Scientist: The target is a heavy metal sensor histidine kinase from Candidatus Woykebacteria, possibly just one domain. Our binder is an antibody Fv, numbered sequentially along each chain.

Target: MKKLLIEWKHFDKEGETCSRCNETGVHIKQSIRELKTPLLKKGIEIQLRETKLTEDQMDKSNSLLFNGVPIEDVLNEVSVLRNTCNSCGDLTGNPCECRAVQTDNVTHDDIPKEIVKQAILSSIS

Starting design: VH: EVQLVESGGGLVQPGGSLRLSCAASGYTDEFVGENWVRQAPGKGLEWVGMIWYIIDLTRYNQKFKDRFTISVDKSKNTLYLQMNSLRAEDTAVYYCARLDIVEFNYGLIYWGQGTLVTVSS VL: DIQMTQSPSSLSASVGDRVTITCRASKTIYDRLAWYQQKPGKAPKLLIYSASDLASGVPSRFSGSGSGTDFTLTISSLQPEDFATYYCQQSGQLRSTFGQGTKVEIK

Predicted starting complex, target first:
Amino acid sequence: MKKLLIEWKHFDKEGETCSRCNETGVHIKQSIRELKTPLLKKGIEIQLRETKLTEDQMDKSNSLLFNGVPIEDVLNEVSVLRNTCNSCGDLTGNPCECRAVQTDNVTHDDIPKEIVKQAILSSIS
Amino acid sequence: EVQLVESGGGLVQPGGSLRLSCAASGYTDEFVGENWVRQAPGKGLEWVGMIWYIIDLTRYNQKFKDRFTISVDKSKNTLYLQMNSLRAEDTAVYYCARLDIVEFNYGLIYWGQGTLVTVSS
Amino acid sequence: DIQMTQSPSSLSASVGDRVTITCRASKTIYDRLAWYQQKPGKAPKLLIYSASDLASGVPSRFSGSGSGTDFTLTISSLQPEDFATYYCQQSGQLRSTFGQGTKVEIK
Repeated sequence: MKKLLIEWKHFDKEGETCSRCNETGVHIKQSIRELKTPLLKKGIEIQLRETKLTEDQMDKSNSLLFNGVPIEDVLNEVSVLRNTCNSCGDLTGNPCECRAVQTDNVTHDDIPKEIVKQAILSSIS
Repeated sequence: EVQLVESGGGLVQPGGSLRLSCAASGYTDEFVGENWVRQAPGKGLEWVGMIWYIIDLTRYNQKFKDRFTISVDKSKNTLYLQMNSLRAEDTAVYYCARLDIVEFNYGLIYWGQGTLVTVSS
Repeated sequence: DIQMTQSPSSLSASVGDRVTITCRASKTIYDRLAWYQQKPGKAPKLLIYSASDLASGVPSRFSGSGSGTDFTLTISSLQPEDFATYYCQQSGQLRSTFGQGTKVEIK
């Protein structure tokens, strides 16, 4: 049985995740639910690991890795940038930036479900 | 063995529409990407777009996004290319081609024989 | 948008020659490159995937190398049946792009 380990790193404060990061989490869980049974038929088990980050690790928040490989290295046309993140700022009380992904010059503050699914398919080859 | 057979090509007027079909037979896996690739006479290969079978996700060469639509009928194992607002430069042989995600790592291992679309007045 | 630039556009060679064809990506594509052979009137045939892996049934005289942005297809000893046009492809996950092609003609 081969494994696909998906690691989602996100900042939490007192049990709360910022809403922007939380949207990525929702997309990851939906993607896993949709692909779990078909992948098991191919002998592949998906596992999700959530890694909670502290405030000093904020620059790594909303990272997504597939067997240790960041999504921007799994998908040719995806790049990463950081931009203003109001929901993270609301949690910390300070200005902050969160990771965003960019495809086709469109910036996505949360990682779209379609991109998560593409990364899963790219990681099983 | 996997076989892909295109149909629906022919002569069409500029501004017209045409739907191409690609019937698949043999082994069918959910972990495939169904592609359309075209080749104008005397020219190179041009990727038109694809659909990821298991997630029903389409991706297009941006050149065609507003005019071409890719779909699949899973019950018939048939891939479609709907082409609208056709132009003379769309004259080409259209191939369907399949990648297998688990094998050949996104290489287009299976190809049909192609179907000719001619757009002229 | 990842662009693939292939060179040369054509070449002439004799049976037995070593032939090299290059392909350059406008951005890193890691090892996500495929090579195809196409003979006149026929559909393309996959030769190489993942930059260097031979597809089933492809003769060992074909080899691929490279990673990142620069890739090479090599035919170690050209045979008469190798007269064809060769294409590289970034085998992308969001989009795919073919190179312009290289026509190999026998002298």

Where is the site?

Colleague: Mainly on two helical stretches of the target, Leu35 to Lys42 and Lys117 to Ile124, with loop residues Leu75 to Glu77 and Ser125. Binder residues always carry VH or VL here. Structures are computer models, and binding effects are predicted from them rather than measured.

Scientist: What about arginine in place of VH Trp52, leucine in place of VH Arg59, histidine in place of VH Tyr106 and aspartate in place of VL Gln90?

Colleague: Predicted binding is much weaker. Originally, VH Trp52 and VH Arg59 hydrogen-bond to target Gln118, and VH Tyr106 to Ser122. The variant has no reliable pose, so the cause stays unclear.

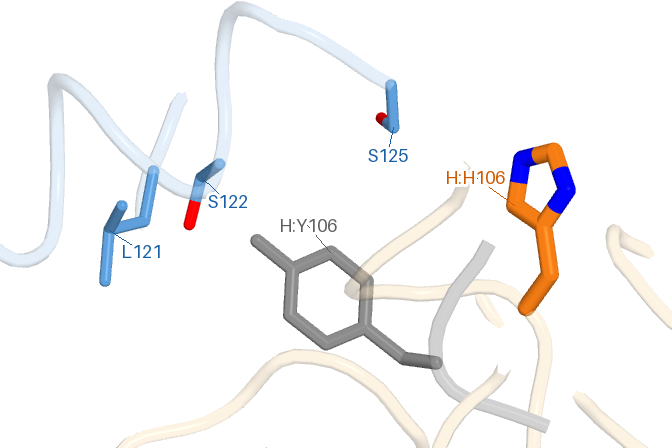
Histidine in place of VH Tyr106, overlaid on the earlier pose, with the old side chain gray, the new orange, and target Leu121, Ser122 and Ser125 blue. Here and below, any dashes link polar atoms that lie close in one sampled model; the discussion ignores those that don't recur across predictions.

Scientist: And aspartate in place of VH Glu103, isoleucine in place of VH Leu108, glycine in place of VL Tyr30 and phenylalanine in place of VL Leu94?

Colleague: Predicted affinity rises, making this the best design so far. In CDR-L3, VL Leu94 lay against target Leu75, Glu77 and Thr103; phenylalanine instead meets Gln118 and Leu121. The glycine gives up a hydrogen bond to Asp73, and neither VH position makes steady contact. Covering hydrophobic Leu121 with a ring may help, though no mutation is isolated.

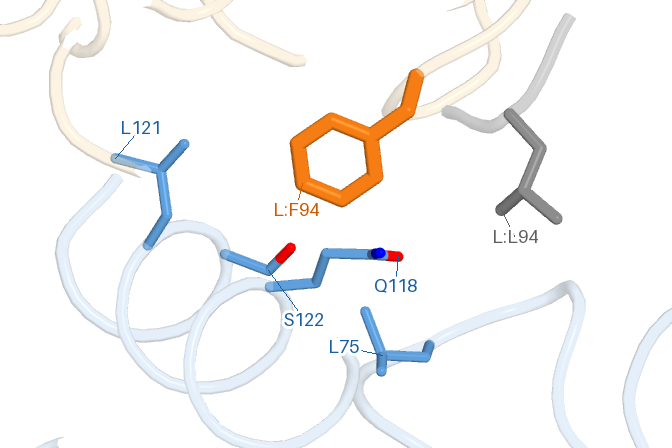
Phenylalanine in place of VL Leu94, with the old binder overlaid on the new pose, near target Leu75, Gln118 and Leu121.

Scientist: Building on that, leucine in place of VL Gln93?

Colleague: It is predicted to be beneficial and is carried forward. The glutamine hydrogen-bonded to the target backbone at Val74 and Asn76. Leucine rests against Ser122, suggesting that nonpolar contact with the helix is worth more here than those loop bonds.

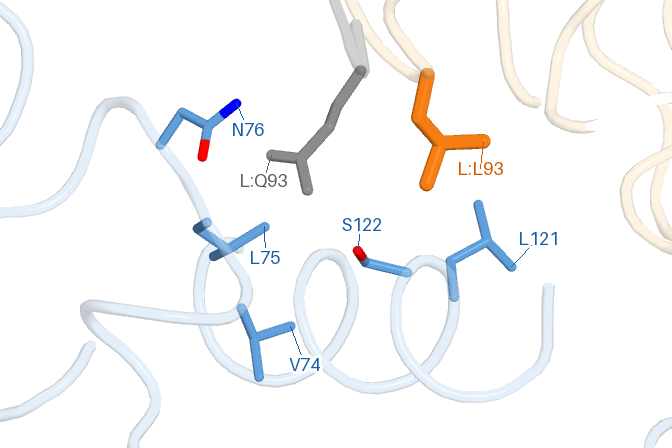
Leucine in place of VL Gln93, with target Val74, Asn76 and Ser122.

Scientist: How about arginine in place of VH Ile54, valine in place of VH Ile101, asparagine in place of VH Tyr106 and isoleucine in place of VL Leu93?

Colleague: The calculation strongly disfavors them. The original residues touch target Pro38, Leu121, Ser122 and Ser125. No dependable pose emerges, but putting charge beside Pro38 and trimming the side chain against Leu121 could both be costly.

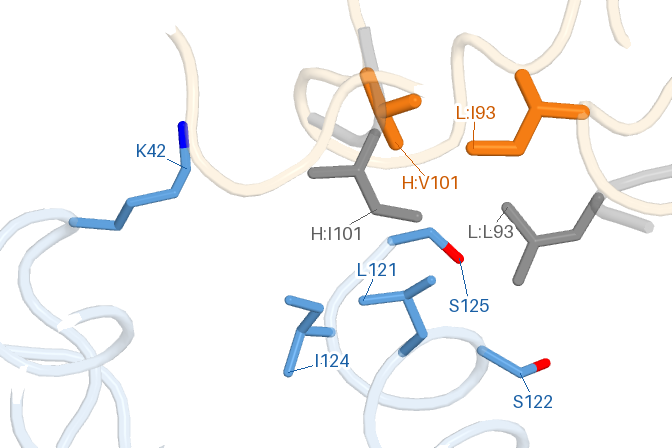
Isoleucine in place of VL Leu93 and valine in place of VH Ile101, overlaid on the earlier pose near target Leu121, Ser122 and Ser125.

Scientist: Take leucine in place of VH Ile55, asparagine in place of VH Asp100, proline in place of VH Val102 and phenylalanine in place of VH Tyr106.

Colleague: Predicted affinity falls sharply. In CDR-H2, VH Ile55 spans target Leu35, Lys117, Gln118 and Leu121; leucine keeps only Lys117 and Leu121. Phenylalanine lacks the hydroxyl of the tyrosine, and the hydrogen bond to Ser125 goes. The proline reaches Ile124, but the pose shifts and VH Phe31 loses that residue, so the harm may be distributed.

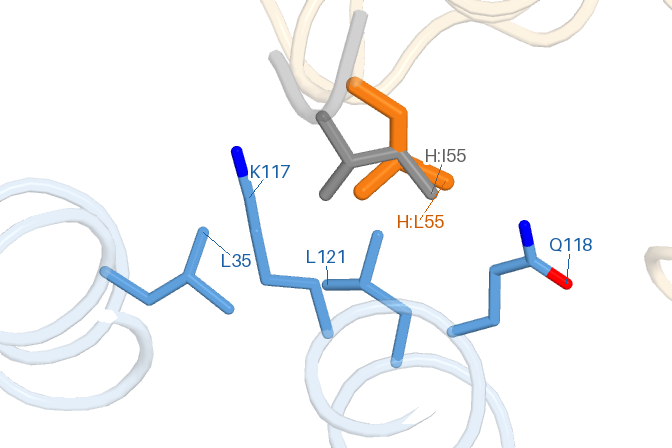
Leucine in place of VH Ile55, with target Leu35, Lys117, Gln118 and Leu121.

Scientist: What of threonine in place of VH Glu30, methionine in place of VH Ile55, phenylalanine in place of VH Leu57 and tyrosine in place of VL Arg32?

Colleague: Together they are predicted to impair binding severely. VH Glu30 and VL Arg32 only graze the target, while VH Ile55 and VH Leu57 both contact Gln118. Reshaping that snug pair may be responsible, but the variant's placement is too uncertain to tell.

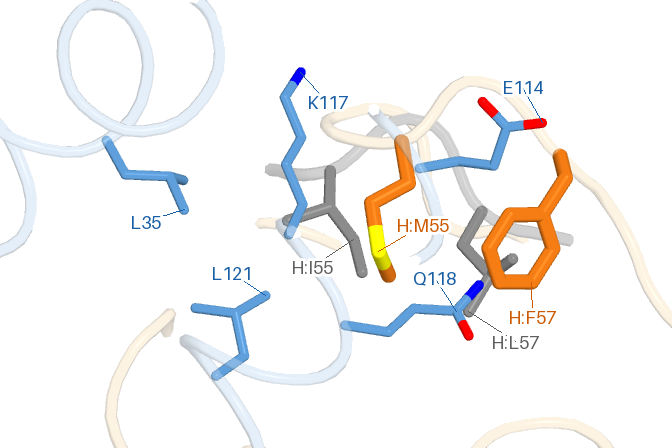
Methionine in place of VH Ile55 and phenylalanine in place of VH Leu57, near target Leu35, Gln118 and Leu121.

Scientist: Leucine in place of VH Phe31, with serine in place of VL Arg95?

Colleague: Predicted binding is far weaker. VH Phe31, in CDR-H1, bridges both target helices. Leucine retains Pro38, Leu39 and Lys42 but no longer reaches Leu121 or Ile124. Neither residue at VL position 95 makes steady contact, so the lost ring is the likelier cause.

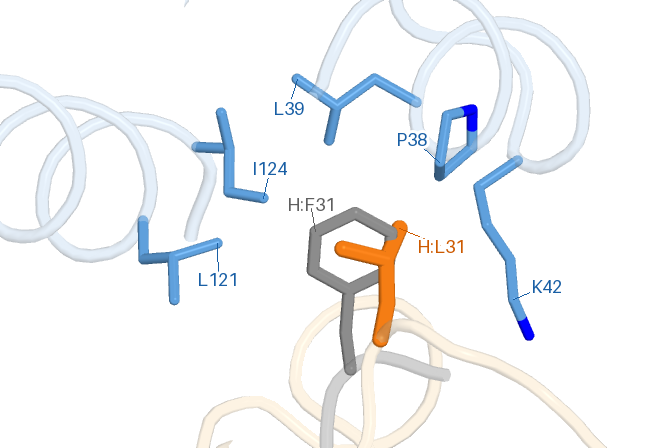
Leucine in place of VH Phe31, with target Pro38, Leu39, Lys42, Leu121 and Ile124.

Scientist: Proline in place of VH Asn105 and histidine in place of VH Tyr106?

Colleague: The calculation favors this pair, giving a new best design so far. Proline settles against target Ser125, where the asparagine had no steady contact. Histidine only brushes Ser125, giving up the tyrosine's hydrogen bond, and VH Glu30 gains contact with Pro38. Proline may stiffen CDR-H3 usefully, though the two effects can't be separated.

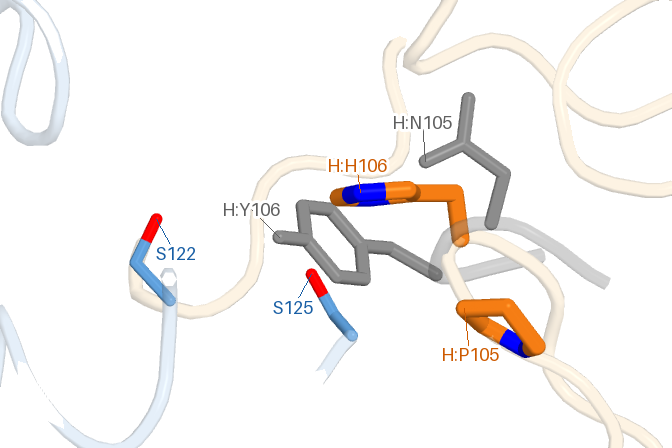
Proline in place of VH Asn105 and histidine in place of VH Tyr106, with target Ser122 and Ser125.

Scientist: From there, leucine in place of VH Ile55, threonine in place of VH Leu57, glycine in place of VH His106 and aspartate in place of VL Phe94?

Colleague: These are predicted to be highly deleterious. VH Ile55, VH Leu57 and VL Phe94 together cover target Gln118 and Leu121. There is no trustworthy pose, but a carboxylate would be a poor substitute for a ring against leucine.

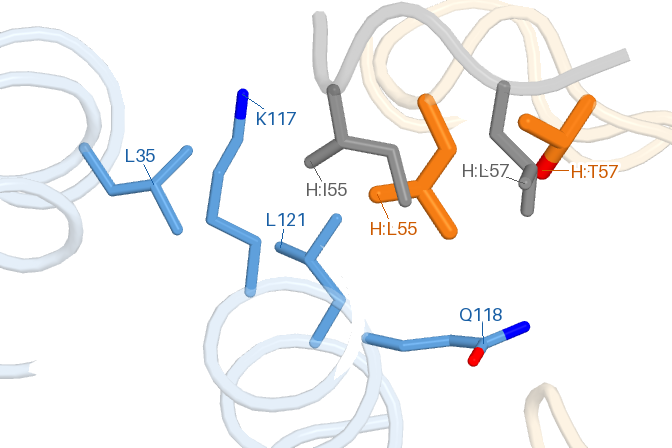
Leucine in place of VH Ile55 and threonine in place of VH Leu57, near target Lys117, Gln118 and Leu121.

Scientist: Consider asparagine in place of VH Glu30, isoleucine in place of VH Phe31, arginine in place of VH Ile55 and alanine in place of VH Pro105.

Colleague: Predicted affinity falls steeply. All four original residues touch the target, and the variant can't be placed reliably. Plausibly, it misses the bridging ring, and arginine sits badly between hydrophobic Leu35 and Leu121, beside positive Lys117.

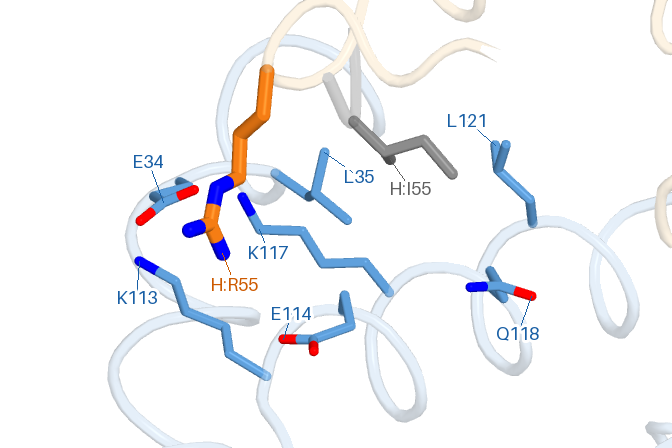
Arginine in place of VH Ile55, overlaid on the earlier pose near target Leu35, Lys117 and Leu121.

Scientist: And just phenylalanine in place of VH Ile55?

Colleague: Predicted binding is much weaker. The ring still touches target Leu35, Lys117 and Leu121, but loses Gln118. That modest change doesn't fully explain the drop; perhaps the space suits a compact, branched shape.

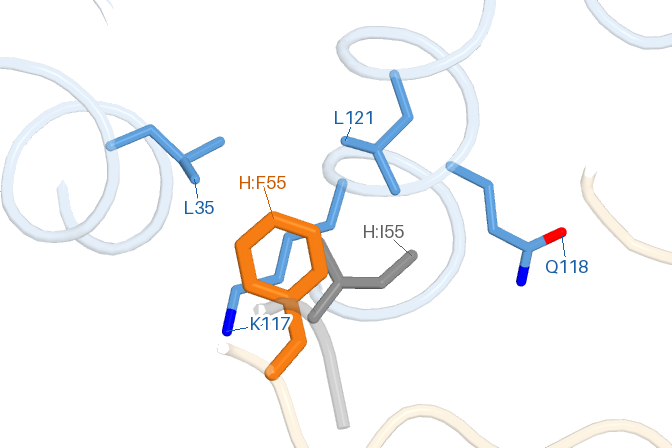
Phenylalanine in place of VH Ile55, with target Leu35, Lys117, Gln118 and Leu121.

Scientist: Threonine in place of VH Ile55?

Colleague: It is strongly disfavored by the calculation, and no credible pose results. Threonine branches like isoleucine but is smaller and polar, so it probably can't supply the same nonpolar surface against target Leu35 and Leu121.

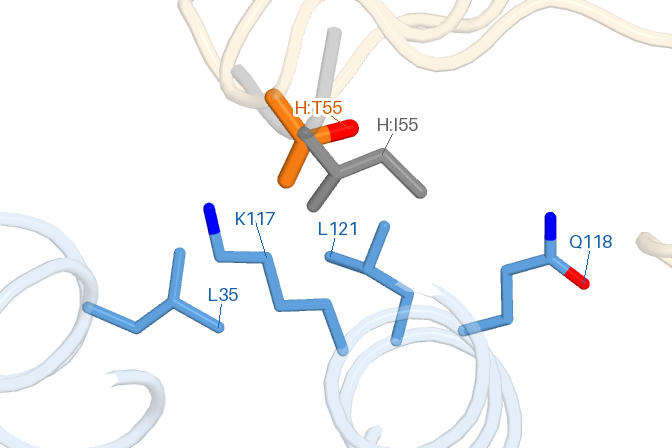
Threonine in place of VH Ile55, with target Leu35, Lys117, Gln118 and Leu121.

Scientist: What about arginine in place of VH Tyr27, tyrosine in place of VH Glu30, methionine in place of VH Leu57 and isoleucine in place of VL Leu93?

Colleague: The set is predicted to impair binding greatly. Arginine loses a faint contact with target Lys42, tyrosine keeps Pro38, methionine keeps Gln118, and isoleucine adds Leu121 to Ser122. The cost may lie elsewhere: VH Ile55 loses Leu35, VH Ile101 loses Ile124, and VL Phe94 loses Leu121.

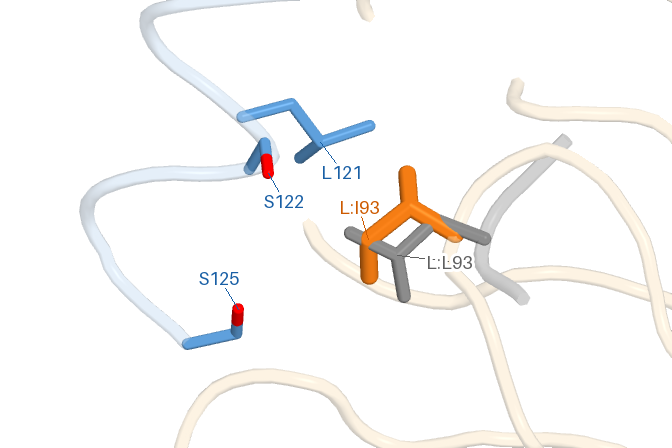
Isoleucine in place of VL Leu93, with target Leu121, Ser122 and Ser125.

Scientist: Leucine in place of VH Trp52?

Colleague: Predicted affinity falls a long way. The CDR-H2 tryptophan lies against target Leu121, which leucine scarcely reaches. VH Ile54 and VL Leu93 pick up Leu121, but the same three contacts vanish as in the previous variant. The large ring may brace its neighbors.

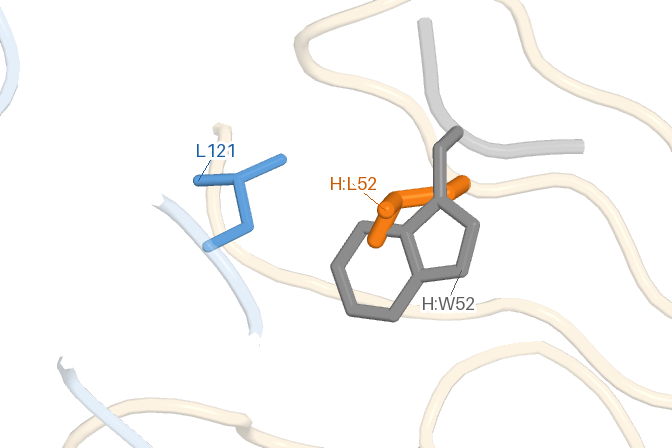
Leucine in place of VH Trp52, with target Leu121.

Scientist: Isoleucine in place of VH Trp52, with asparagine in place of VL Asp31?

Colleague: Predicted binding is weaker, though less drastically. Isoleucine also only skims target Leu121, and again VH Ile55 loses Leu35 and VL Phe94 loses Leu121. VL position 31 has no steady contact either way, so the missing bulk probably matters most.

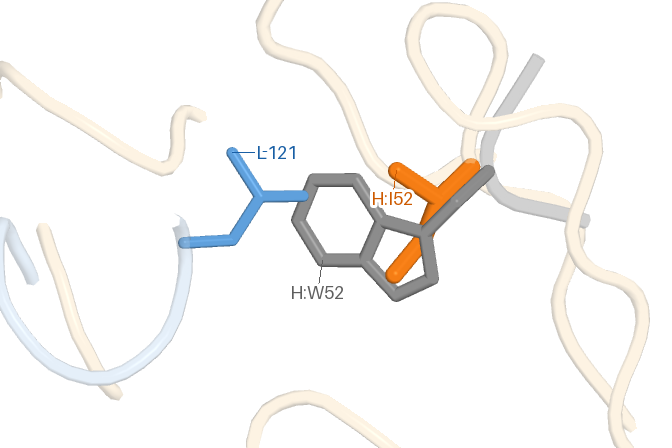
Isoleucine in place of VH Trp52, with target Leu121.

Scientist: And leucine in place of VH Ile54, proline in place of VH Val102, glycine in place of VL Arg32 and leucine in place of VL Phe94?

Colleague: They are predicted to be very deleterious. Both VH replacements keep their target partners, and glycine loses only a slight touch on Asn76. But leucine at VL position 94 gives up Leu121 and merely grazes Gln118, again suggesting that the ring matters. VH Asp29 and VH Glu30 also lose packing against Lys42 and Pro38.

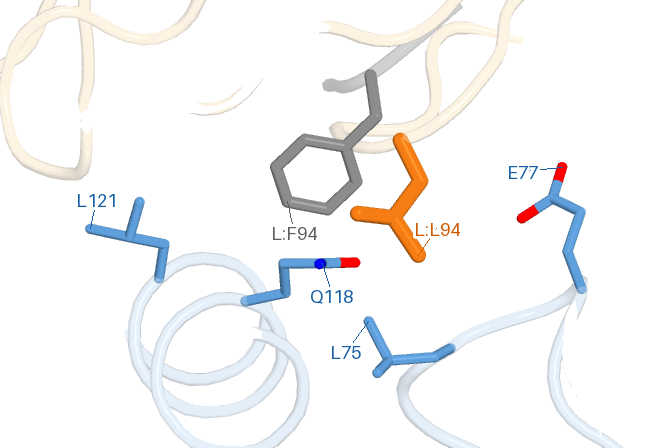
Leucine in place of VL Phe94, with target Leu75, Glu77, Gln118 and Leu121.

Scientist: Which design is best overall?

Colleague: The one carrying VH Asp103, VH Pro105, VH His106, VH Ile108, VL Gly30, VL Leu93 and VL Phe94. Its predicted binding is far stronger than the starting design's, and its interface is modelled with confidence.

Final design: VH: EVQLVESGGGLVQPGGSLRLSCAASGYTDEFVGENWVRQAPGKGLEWVGMIWYIIDLTRYNQKFKDRFTISVDKSKNTLYLQMNSLRAEDTAVYYCARLDIVDFPHGIIYWGQGTLVTVSS VL: DIQMTQSPSSLSASVGDRVTITCRASKTIGDRLAWYQQKPGKAPKLLIYSASDLASGVPSRFSGSGSGTDFTLTISSLQPEDFATYYCQQSGLFRSTFGQGTKVEIK

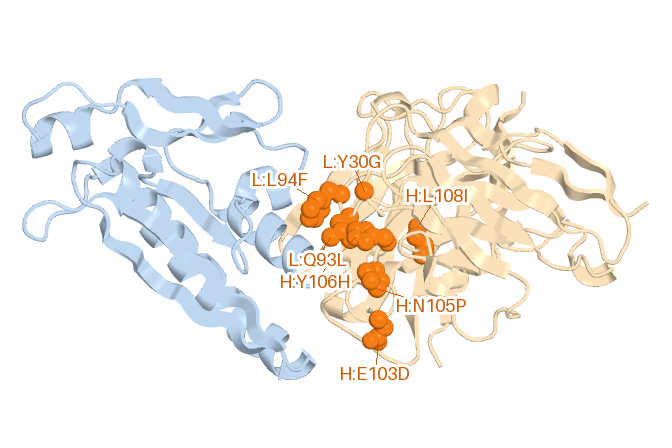
The final complex, target pale blue and binder pale orange, with side chains that differ from the start as orange spheres.

Scientist: So what does this target want?

Colleague: The predictions favor close nonpolar packing around target Leu121. That means large rings at VH Phe31, VH Trp52 and VL Phe94, and isoleucine at VH position 55, spanning both helices. Around them, VH Ile54 covers Leu35 and Pro38, VH Ile101 reaches Leu121 and Ile124, and VH Leu57 meets Gln118. At the edges, VL Leu93 and VH Pro105 rest on Ser122 and Ser125, and VH Asp29 forms a salt bridge with Lys42.

The calculations argue against shrinking those rings, reshaping VH Ile55, or bringing polar or charged groups into the core. Hydrogen bonds to the target's loops appear expendable. The single-mutation evidence is for VH Trp52, VH Ile55 and VL Leu93; the rest is inferred from contacts and combined changes.